The target is a ferrous iron transporter FeoA-like domain-containing protein from Clostridia.

Target sequence: MSHVFSLAKLKIGQIGEIVELKENGKTTIMSEKLGIAKGMSVIVLQQAVDWLVQIGSSQITLSKEMLNNIQVKEANI

Starting nanobody binder, numbered sequentially along the chain: QVQLQESGGGLVQAGGSLRLSCAASGSTFNIFFEGWYRQAPGKLRELVAAIFNNGLIYYADSVKGRFTISRDNAKNTVYLQMNSLKAEDTAVYYCNAVDIPNDRLKRYWGQGTQVTVSS

Here is the predicted structure of the unmutated complex.
């Protein structure tokens, strides 16, 4: 059974799969510009003030607000 | 298919050192993350050290200053140098690699190697 949680709770080395982007007009537009979509894999590289994450083939810096707007489930380990 | 094979585990006295190796073989892919996890009896598996393709390195707080992860690209092998070993380092150590085909991460595990630290 898959447990869904905020990307902000993903640990370094844990792989997540994006299952939902919280509805927000700005979030939807930003995710399209950043190339973030449901079904993509994500892993956290660095947990600084802003987090560095690998989403698909891209490394992206995300604010805490964006992390909380991205819902993930733990992917195959 | 990628196969990971650990070696270098064994029995060692507290204060001693071991060097674990993880050799990768099989299909060519773009490894993005390589790491070492450990699991002691009755405990959850924990990430000990990792090296990313952008050069970032992670260490768990419990091993910082004692363990060093490194990679030999020519041999397609990742090493974990473990110094100043303690009884609490006793665990099965698993190497792990993550590939990134087509925007989806794929994770591979080794079979594990036992490290036992006697006090």
């Amino acid at each position: 059974m898959s447990h869904v949680f905020s990307l902000a709770k993903l640990k370094i080395g844990q792989i997540g799969e994006i299952v939902e982007l919280k509805e927000n007009g700005k979030t939807t537009i930003m995710s399209e510009k950043l190339g973030i979509a449901k079904g993509m894999s994500v892993i956290v590289l660095q947990q600084a003030v802003d987090w560095l994450v690998q989403i698909g083939s891209s490394q992206i810096t995300l604010s805490k607000e964006m992390l909380n707007n991205i819902q993930v489930k733990e992917a195959n380990i | 298919q990628v196969q990971l094979q650990e070696s270098g585990g064994g029995l060692v006295q507290a204060g001693g050192s071991l060097r674990l190796s993880c050799a990768a073989s099989g299909s060519t892919f773009n490894i993005f993350f390589e790491g070492w996890y450990r699991q002691a009896p009755g405990k959850l598996r924990e990430l000990v050290a990792a090296i990313f393709n952008n050069g970032l390195i992670y260490y768990a707080d419990s091993v910082k200053g004692r363990f060093t992860i490194s990679r030999d690209n020519a041999k397609n092998t990742v090493y974990l140098q473990m110094n100043s070993l303690k009884a609490e380092d006793t665990a099965v150590y698993y190497c792990n690699a993550v590939d990134i085909p087509n925007d989806r991460l794929k994770r591979y595990w080794g079979q594990g190697t036992q490290v036992t630290v006697s006090s």

All structures and effects on binding described here are computed predictions, not measurements.

The first step changes binder arginine 107 to methionine, and the bottom line is poorer predicted binding. In CDR3, Arg107 hydrogen-bonds to the backbone of target Gly13 and lies against target Ile15 and Ile77. A methionine side chain cannot donate that bond, but the variant has no reliably modelled pose, so the cause is uncertain. The starting design remains the running best.

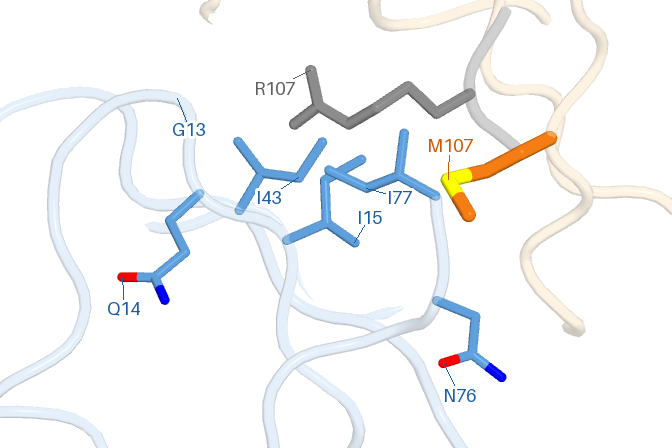
Arginine 107 (gray) to methionine (orange), with target residues including Gly13, Ile15 and Ile77 in blue. In every panel, a dashed line is a polar contact in that particular model; some don't hold up in repeat predictions, and the text doesn't count them.

The arginine 107 to glutamate variant, built from the running best, is predicted to be the weaker binder. Glutamate reverses the charge and offers no side-chain donor to target Gly13, although an uncertain pose again prevents a firm explanation. Arg107 stays.

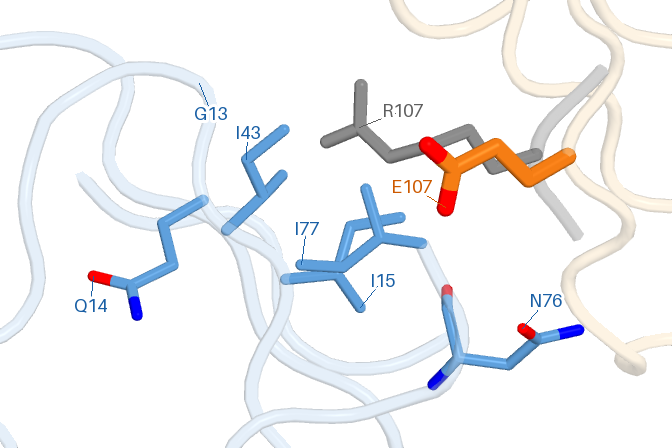
Arginine 107 to glutamate, overlaid on the earlier design's pose, near target Gly13, Ile15 and Ile77.

As far as predicted binding goes, proline 101 to isoleucine is beneficial. Neither residue at this CDR3 position touches the target consistently, so contacts do not explain the gain. Removing proline's backbone constraint may let the loop settle more favorably. Ile101 is carried forward.

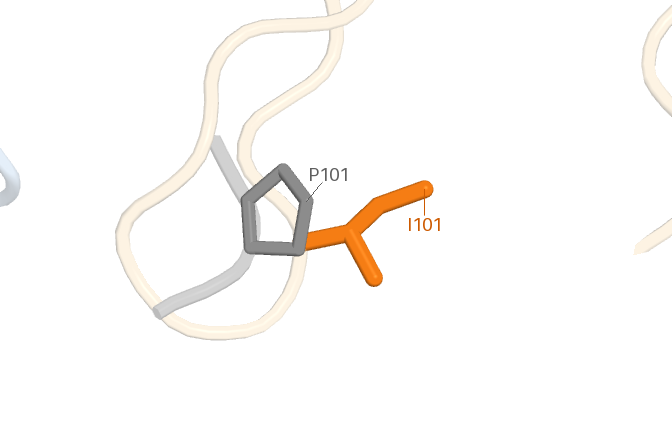
Proline 101 to isoleucine, with no target residue close enough to be drawn.

Leucine 105 to aspartate renders the binder far less potent in predicted binding. Leu105 in CDR3 rests against target Ile15, Ser41 and Ile43, whereas the variant cannot be placed with confidence. Burying a charge on this largely nonpolar strand surface probably costs hydration without compensation. Leu105 is retained.

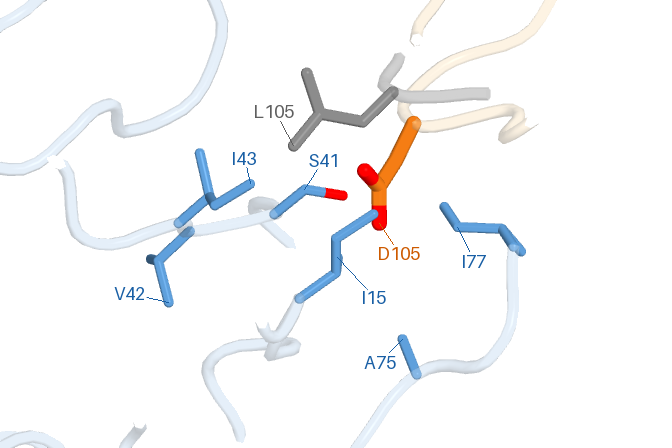
Leucine 105 to aspartate, overlaid on the earlier design's pose, near target Ile15, Ser41 and Ile43.

The bottom line on leucine 56 to isoleucine is that predicted binding is essentially unaffected. In CDR2, leucine touches target Gln46, and its isomer also reaches target Leu45. The added contact brings no evident benefit, and the running best keeps Leu56.

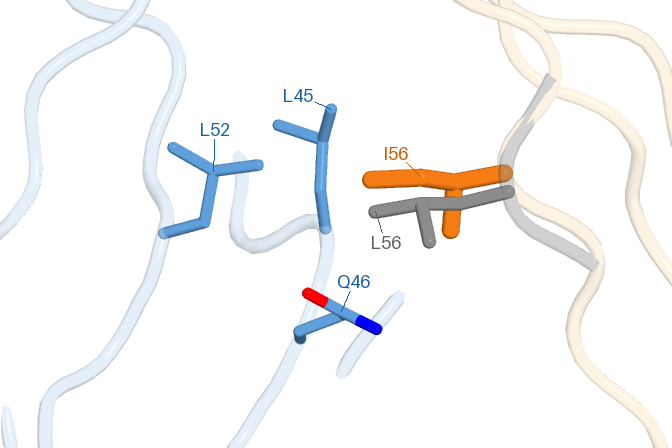
Leucine 56 to isoleucine, beside target Leu45, Gln46 and Leu52.

Built from the running best, the phenylalanine 52 to threonine variant is predicted to be much the stronger binder. Phe52 in CDR2 contacts target Ile12 and Leu45, while threonine keeps only Leu45. Elsewhere, binder Phe33 gains contact with target Leu45, and binder Val98 leaves target Ile15. The smaller side chain may let neighboring residues seat better around target Leu45. Thr52 joins Ile101 in the running best.

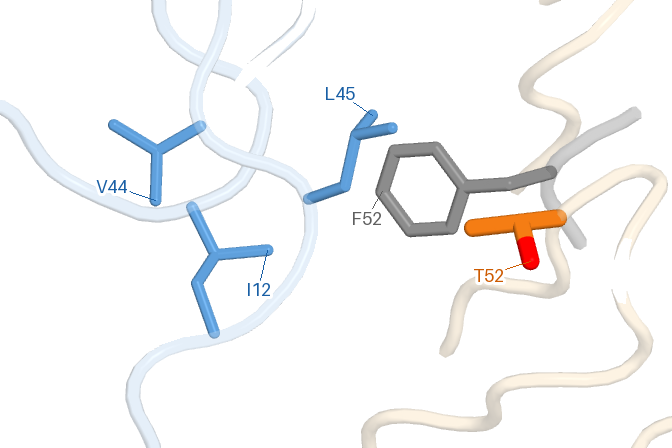
Phenylalanine 52 to threonine, beside target Ile12, Val44 and Leu45.

For computed binding to the target, arginine 107 to alanine is neutral. Alanine gives up the hydrogen bond to target Gly13 and only grazes target Ile15, and binder Asn53 loses its bond to target Gln59. Binder Val98, however, now meets target Ile15 and Ile43, which may compensate. Arginine thus appears dispensable here, though the methionine and glutamate results come from an earlier background and are not directly comparable. Arg107 is kept.

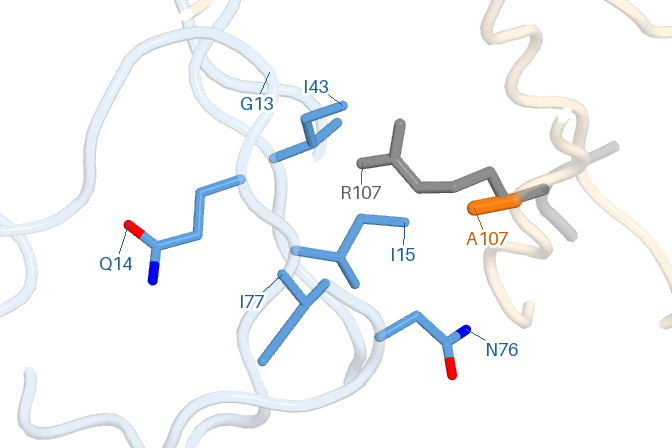
Arginine 107 to alanine, near target Gly13, Ile15 and Ile43.

Aspartate 103 to histidine leaves the binder neither more nor less potent in modelled binding. Either residue hydrogen-bonds from CDR3 to target Ser57, suggesting that a negative charge is unnecessary. The bond from binder Asn53 to target Gln59 disappears without apparent cost. Asp103 stays.

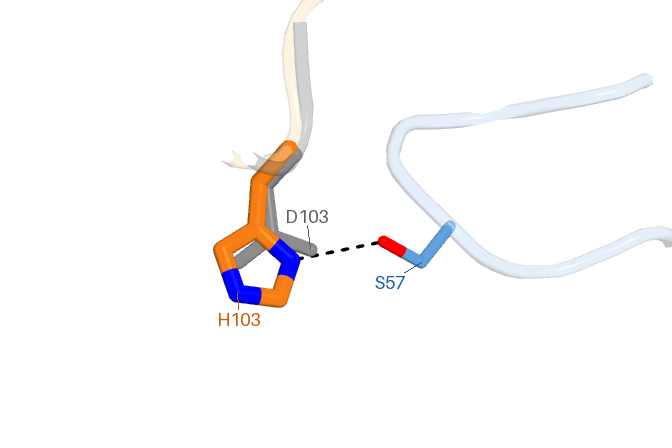
Aspartate 103 to histidine, beside target Ser57.

For leucine 105 to phenylalanine, the net result is about the same predicted binding. The ring preserves leucine's contacts with target Ile15, Ser41, Val42 and Ile43 and extends to Gln54 and Gly56, while binder Asn53 loses its bond to target Gln59. Taken with the aspartate result, this suggests that nonpolar character matters more here than extra bulk. The change is not adopted.

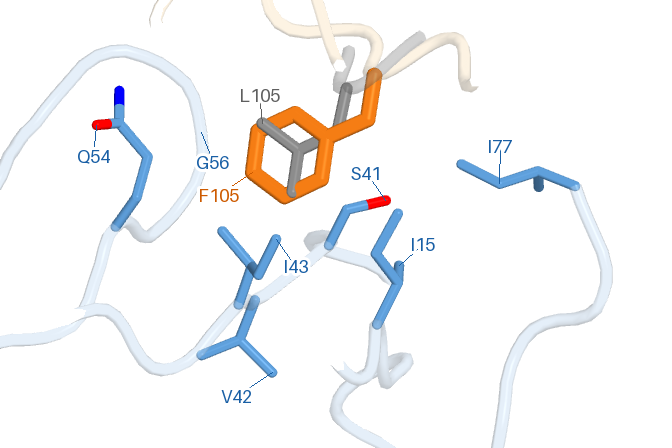
Leucine 105 to phenylalanine, with target Ile15, Ser41, Val42, Ile43, Gln54 and Gly56.

The isoleucine 100 to valine variant of the running best is the stronger binder in the prediction. Shorter by a carbon, this CDR3 residue stays against target Ser57 but leaves target Gln54. The backbone of binder Asp103 gains a hydrogen bond to target Ser57, while binder Leu105 loses touch with target Ile15. Less bulk plausibly lets CDR3 fit more closely against the target loop. Val100 is carried forward.

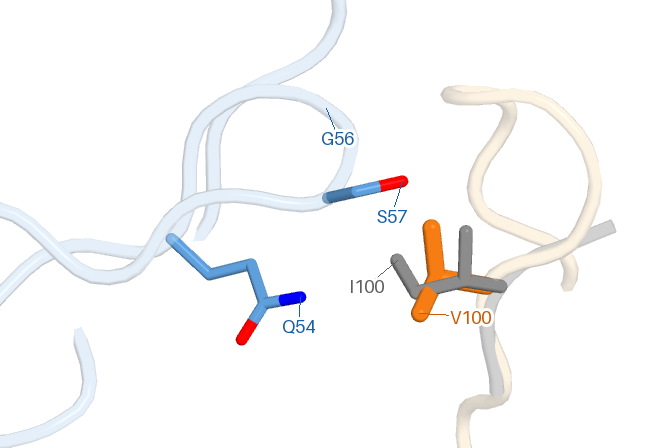
Isoleucine 100 to valine, beside target Gln54, Gly56 and Ser57.

As far as modelled binding goes, valine 100 to glutamine is detrimental. Glutamine touches target Gly56 as well as Ser57, and binder Val98 and Arg107 gain contacts with target Ile43 and Ile77, respectively. Yet binder Asp103 loses its hydrogen bonds to target Ser57, suggesting that the longer side chain disturbs the fit between the loops. Val100 remains.

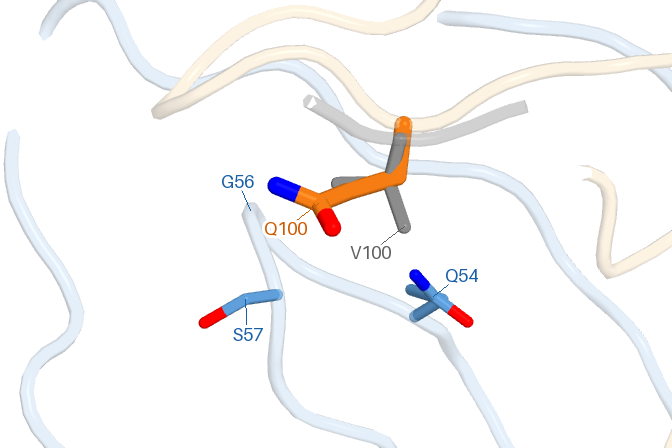
Valine 100 to glutamine, beside target Gln54, Gly56 and Ser57.

Valine 100 to methionine is predicted to render the binder less potent at binding the target. Methionine contacts target Gly56 instead of Ser57. Binder Phe33, Val98 and Leu105 gain nonpolar contacts, but hydrogen bonds are lost from binder Asn53 to target Gln59 and from the binder's Asp103 backbone to target Ser57. Since polar and nonpolar replacements both trail valine, size is the likelier problem. The running best is unchanged.

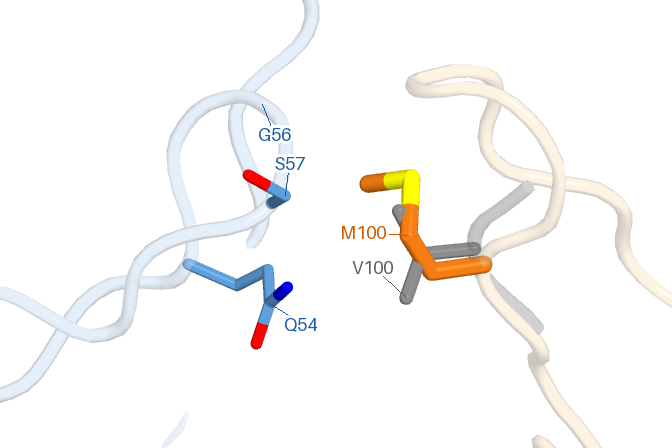
Valine 100 to methionine, beside target Gln54, Gly56 and Ser57.

The bottom line on phenylalanine 29 to alanine is no appreciable shift in predicted binding. Neither side chain at this CDR1 position has a persistent target contact, which probably explains the tolerance. Phe29 is kept.

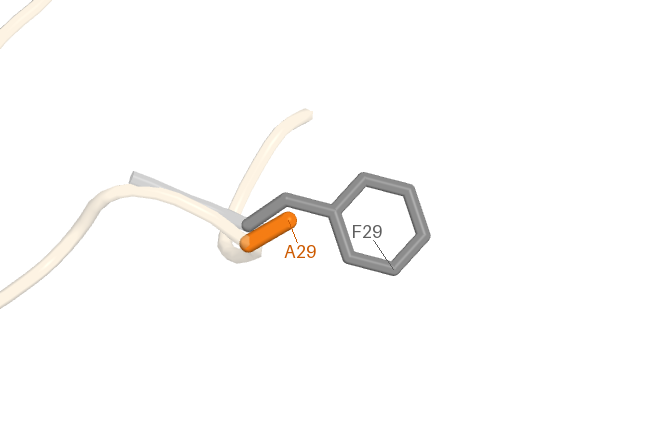
Phenylalanine 29 to alanine, with no target residue close enough to be drawn.

The leucine 56 to isoleucine variant, rebuilt from the current running best, is predicted to bind neither more strongly nor more weakly. At this step both isomers touch only target Gln46, so branching seems to matter little. Leu56 stays.

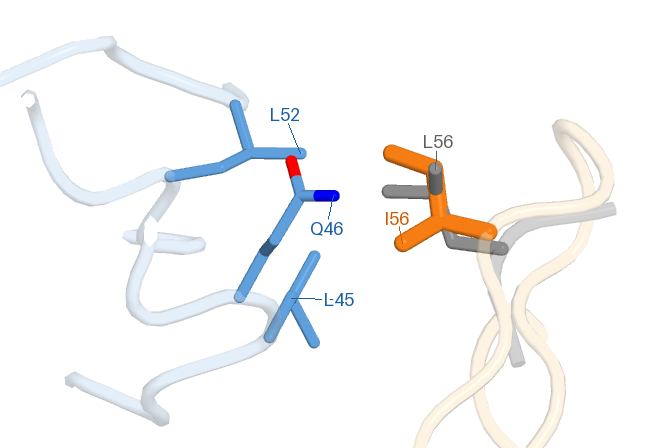
Leucine 56 to isoleucine, near target Leu45, Gln46 and Leu52.

In terms of expected binding, phenylalanine 32 to isoleucine is neutral. The CDR1 ring spans target Ile43, Leu45 and Gln54, whereas isoleucine reaches only Gln54, and binder Asp103 loses part of its hydrogen bonding to target Ser57. New contacts from binder Val98 to target Ile43 and from binder Leu105 to target Ile15 may offset these losses. Phe32 is retained.

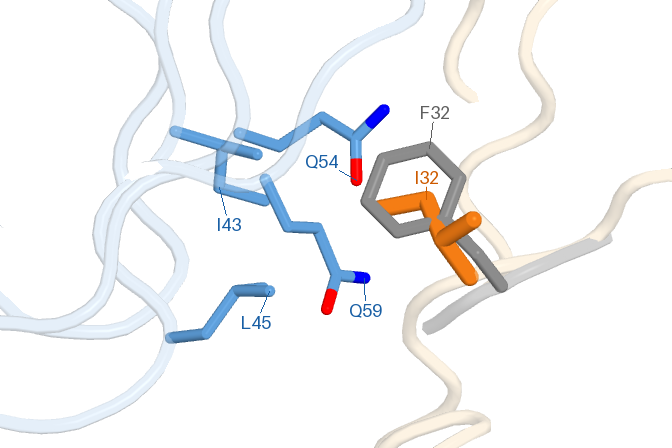
Phenylalanine 32 to isoleucine, with target Ile43, Leu45, Gln54 and Gln59.

Glutamate 34 to asparagine makes the binder no more and no less potent in computed binding. This CDR1 position makes no lasting target contact in either form, consistent with its charge contributing little. Glu34 stays.

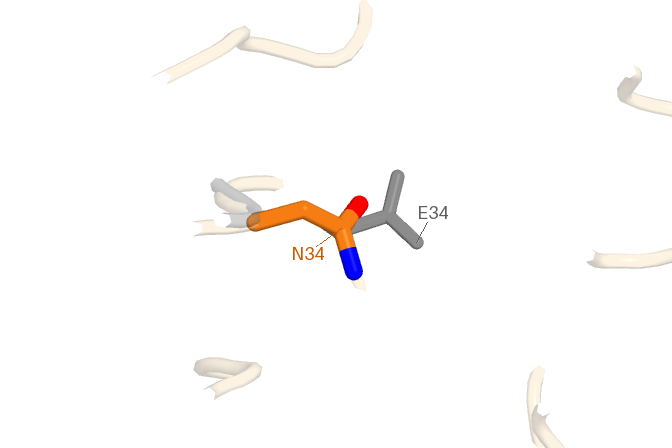
Glutamate 34 to asparagine, with no target residue close enough to be drawn.

The upshot of tyrosine 58 to phenylalanine is essentially unaltered predicted binding. Either ring leans from CDR2 onto target Ile12, so the hydroxyl appears unnecessary. The running best keeps Tyr58.

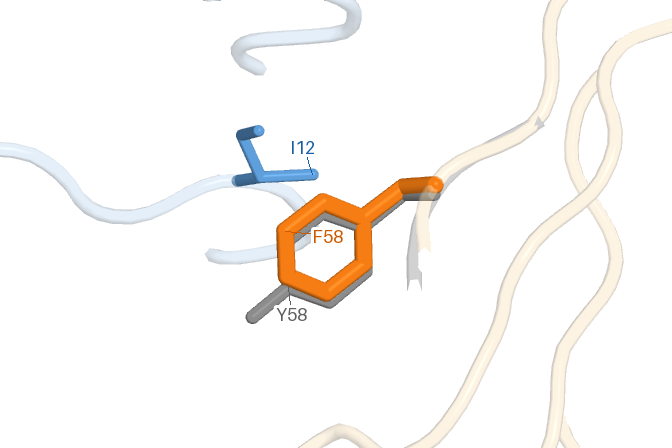
Tyrosine 58 to phenylalanine, beside target Ile12.

Made from the running best, the aspartate 103 to glutamine variant is expected to bind about equally well. Glutamine still touches target Gly56 and hydrogen-bonds to the side chain and backbone of target Ser57, although the bond from its own backbone is lost. That bond alone is therefore unlikely to explain the advantage of binder Val100. Asp103 is retained.

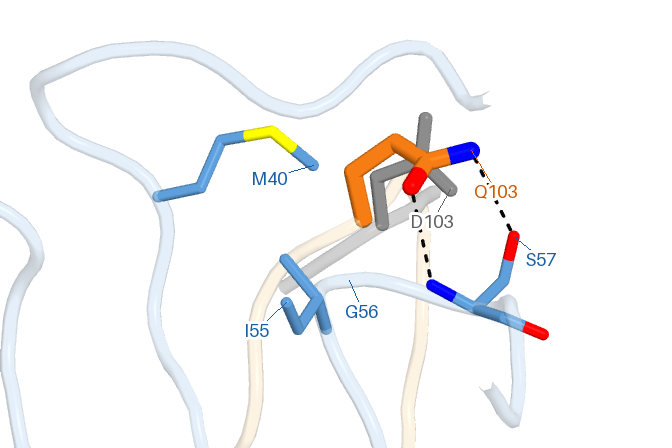
Aspartate 103 to glutamine, with target Met40, Ile55, Gly56 and Ser57.

The best design overall carries phenylalanine 52 to threonine, isoleucine 100 to valine and proline 101 to isoleucine. It is predicted to bind far better than the starting design, with a confidently modelled interface.

Final sequence: QVQLQESGGGLVQAGGSLRLSCAASGSTFNIFFEGWYRQAPGKLRELVAAITNNGLIYYADSVKGRFTISRDNAKNTVYLQMNSLKAEDTAVYYCNAVDVINDRLKRYWGQGTQVTVSS

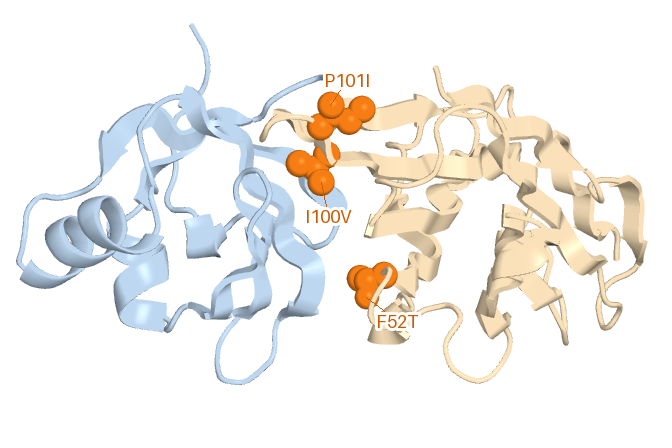
The whole final complex, with the target pale blue, the binder pale orange and side chains that differ from the start as orange spheres.

The predictions favor a binder that covers the target's nonpolar Ile12, Ile15, Ile43 and Leu45 without crowding them. Binder Phe32 and Phe33 cover target Ile43 and Leu45, binder Leu47 and Tyr58 meet target Ile12, and binder Leu105 lies against target Ser41 and Ile43. Hydrophobic alternatives are tolerated at binder positions 32, 58 and 105. Compact side chains are preferred at 52 and 100, namely threonine and valine, and isoleucine is preferred to proline at 101.

Around this core, binder Tyr37 and Arg107 hydrogen-bond to the backbone of target Gly13, and binder Asn53 and Asn54 to target Gln59. Binder position 103 bonds to target Ser57, with aspartate, histidine and glutamine serving similarly. The predictions disfavor aspartate at binder position 105, phenylalanine at 52, long side chains at 100 and, at least in the starting background, methionine or glutamate at 107. They appear to reward a good fit more than additional contacts.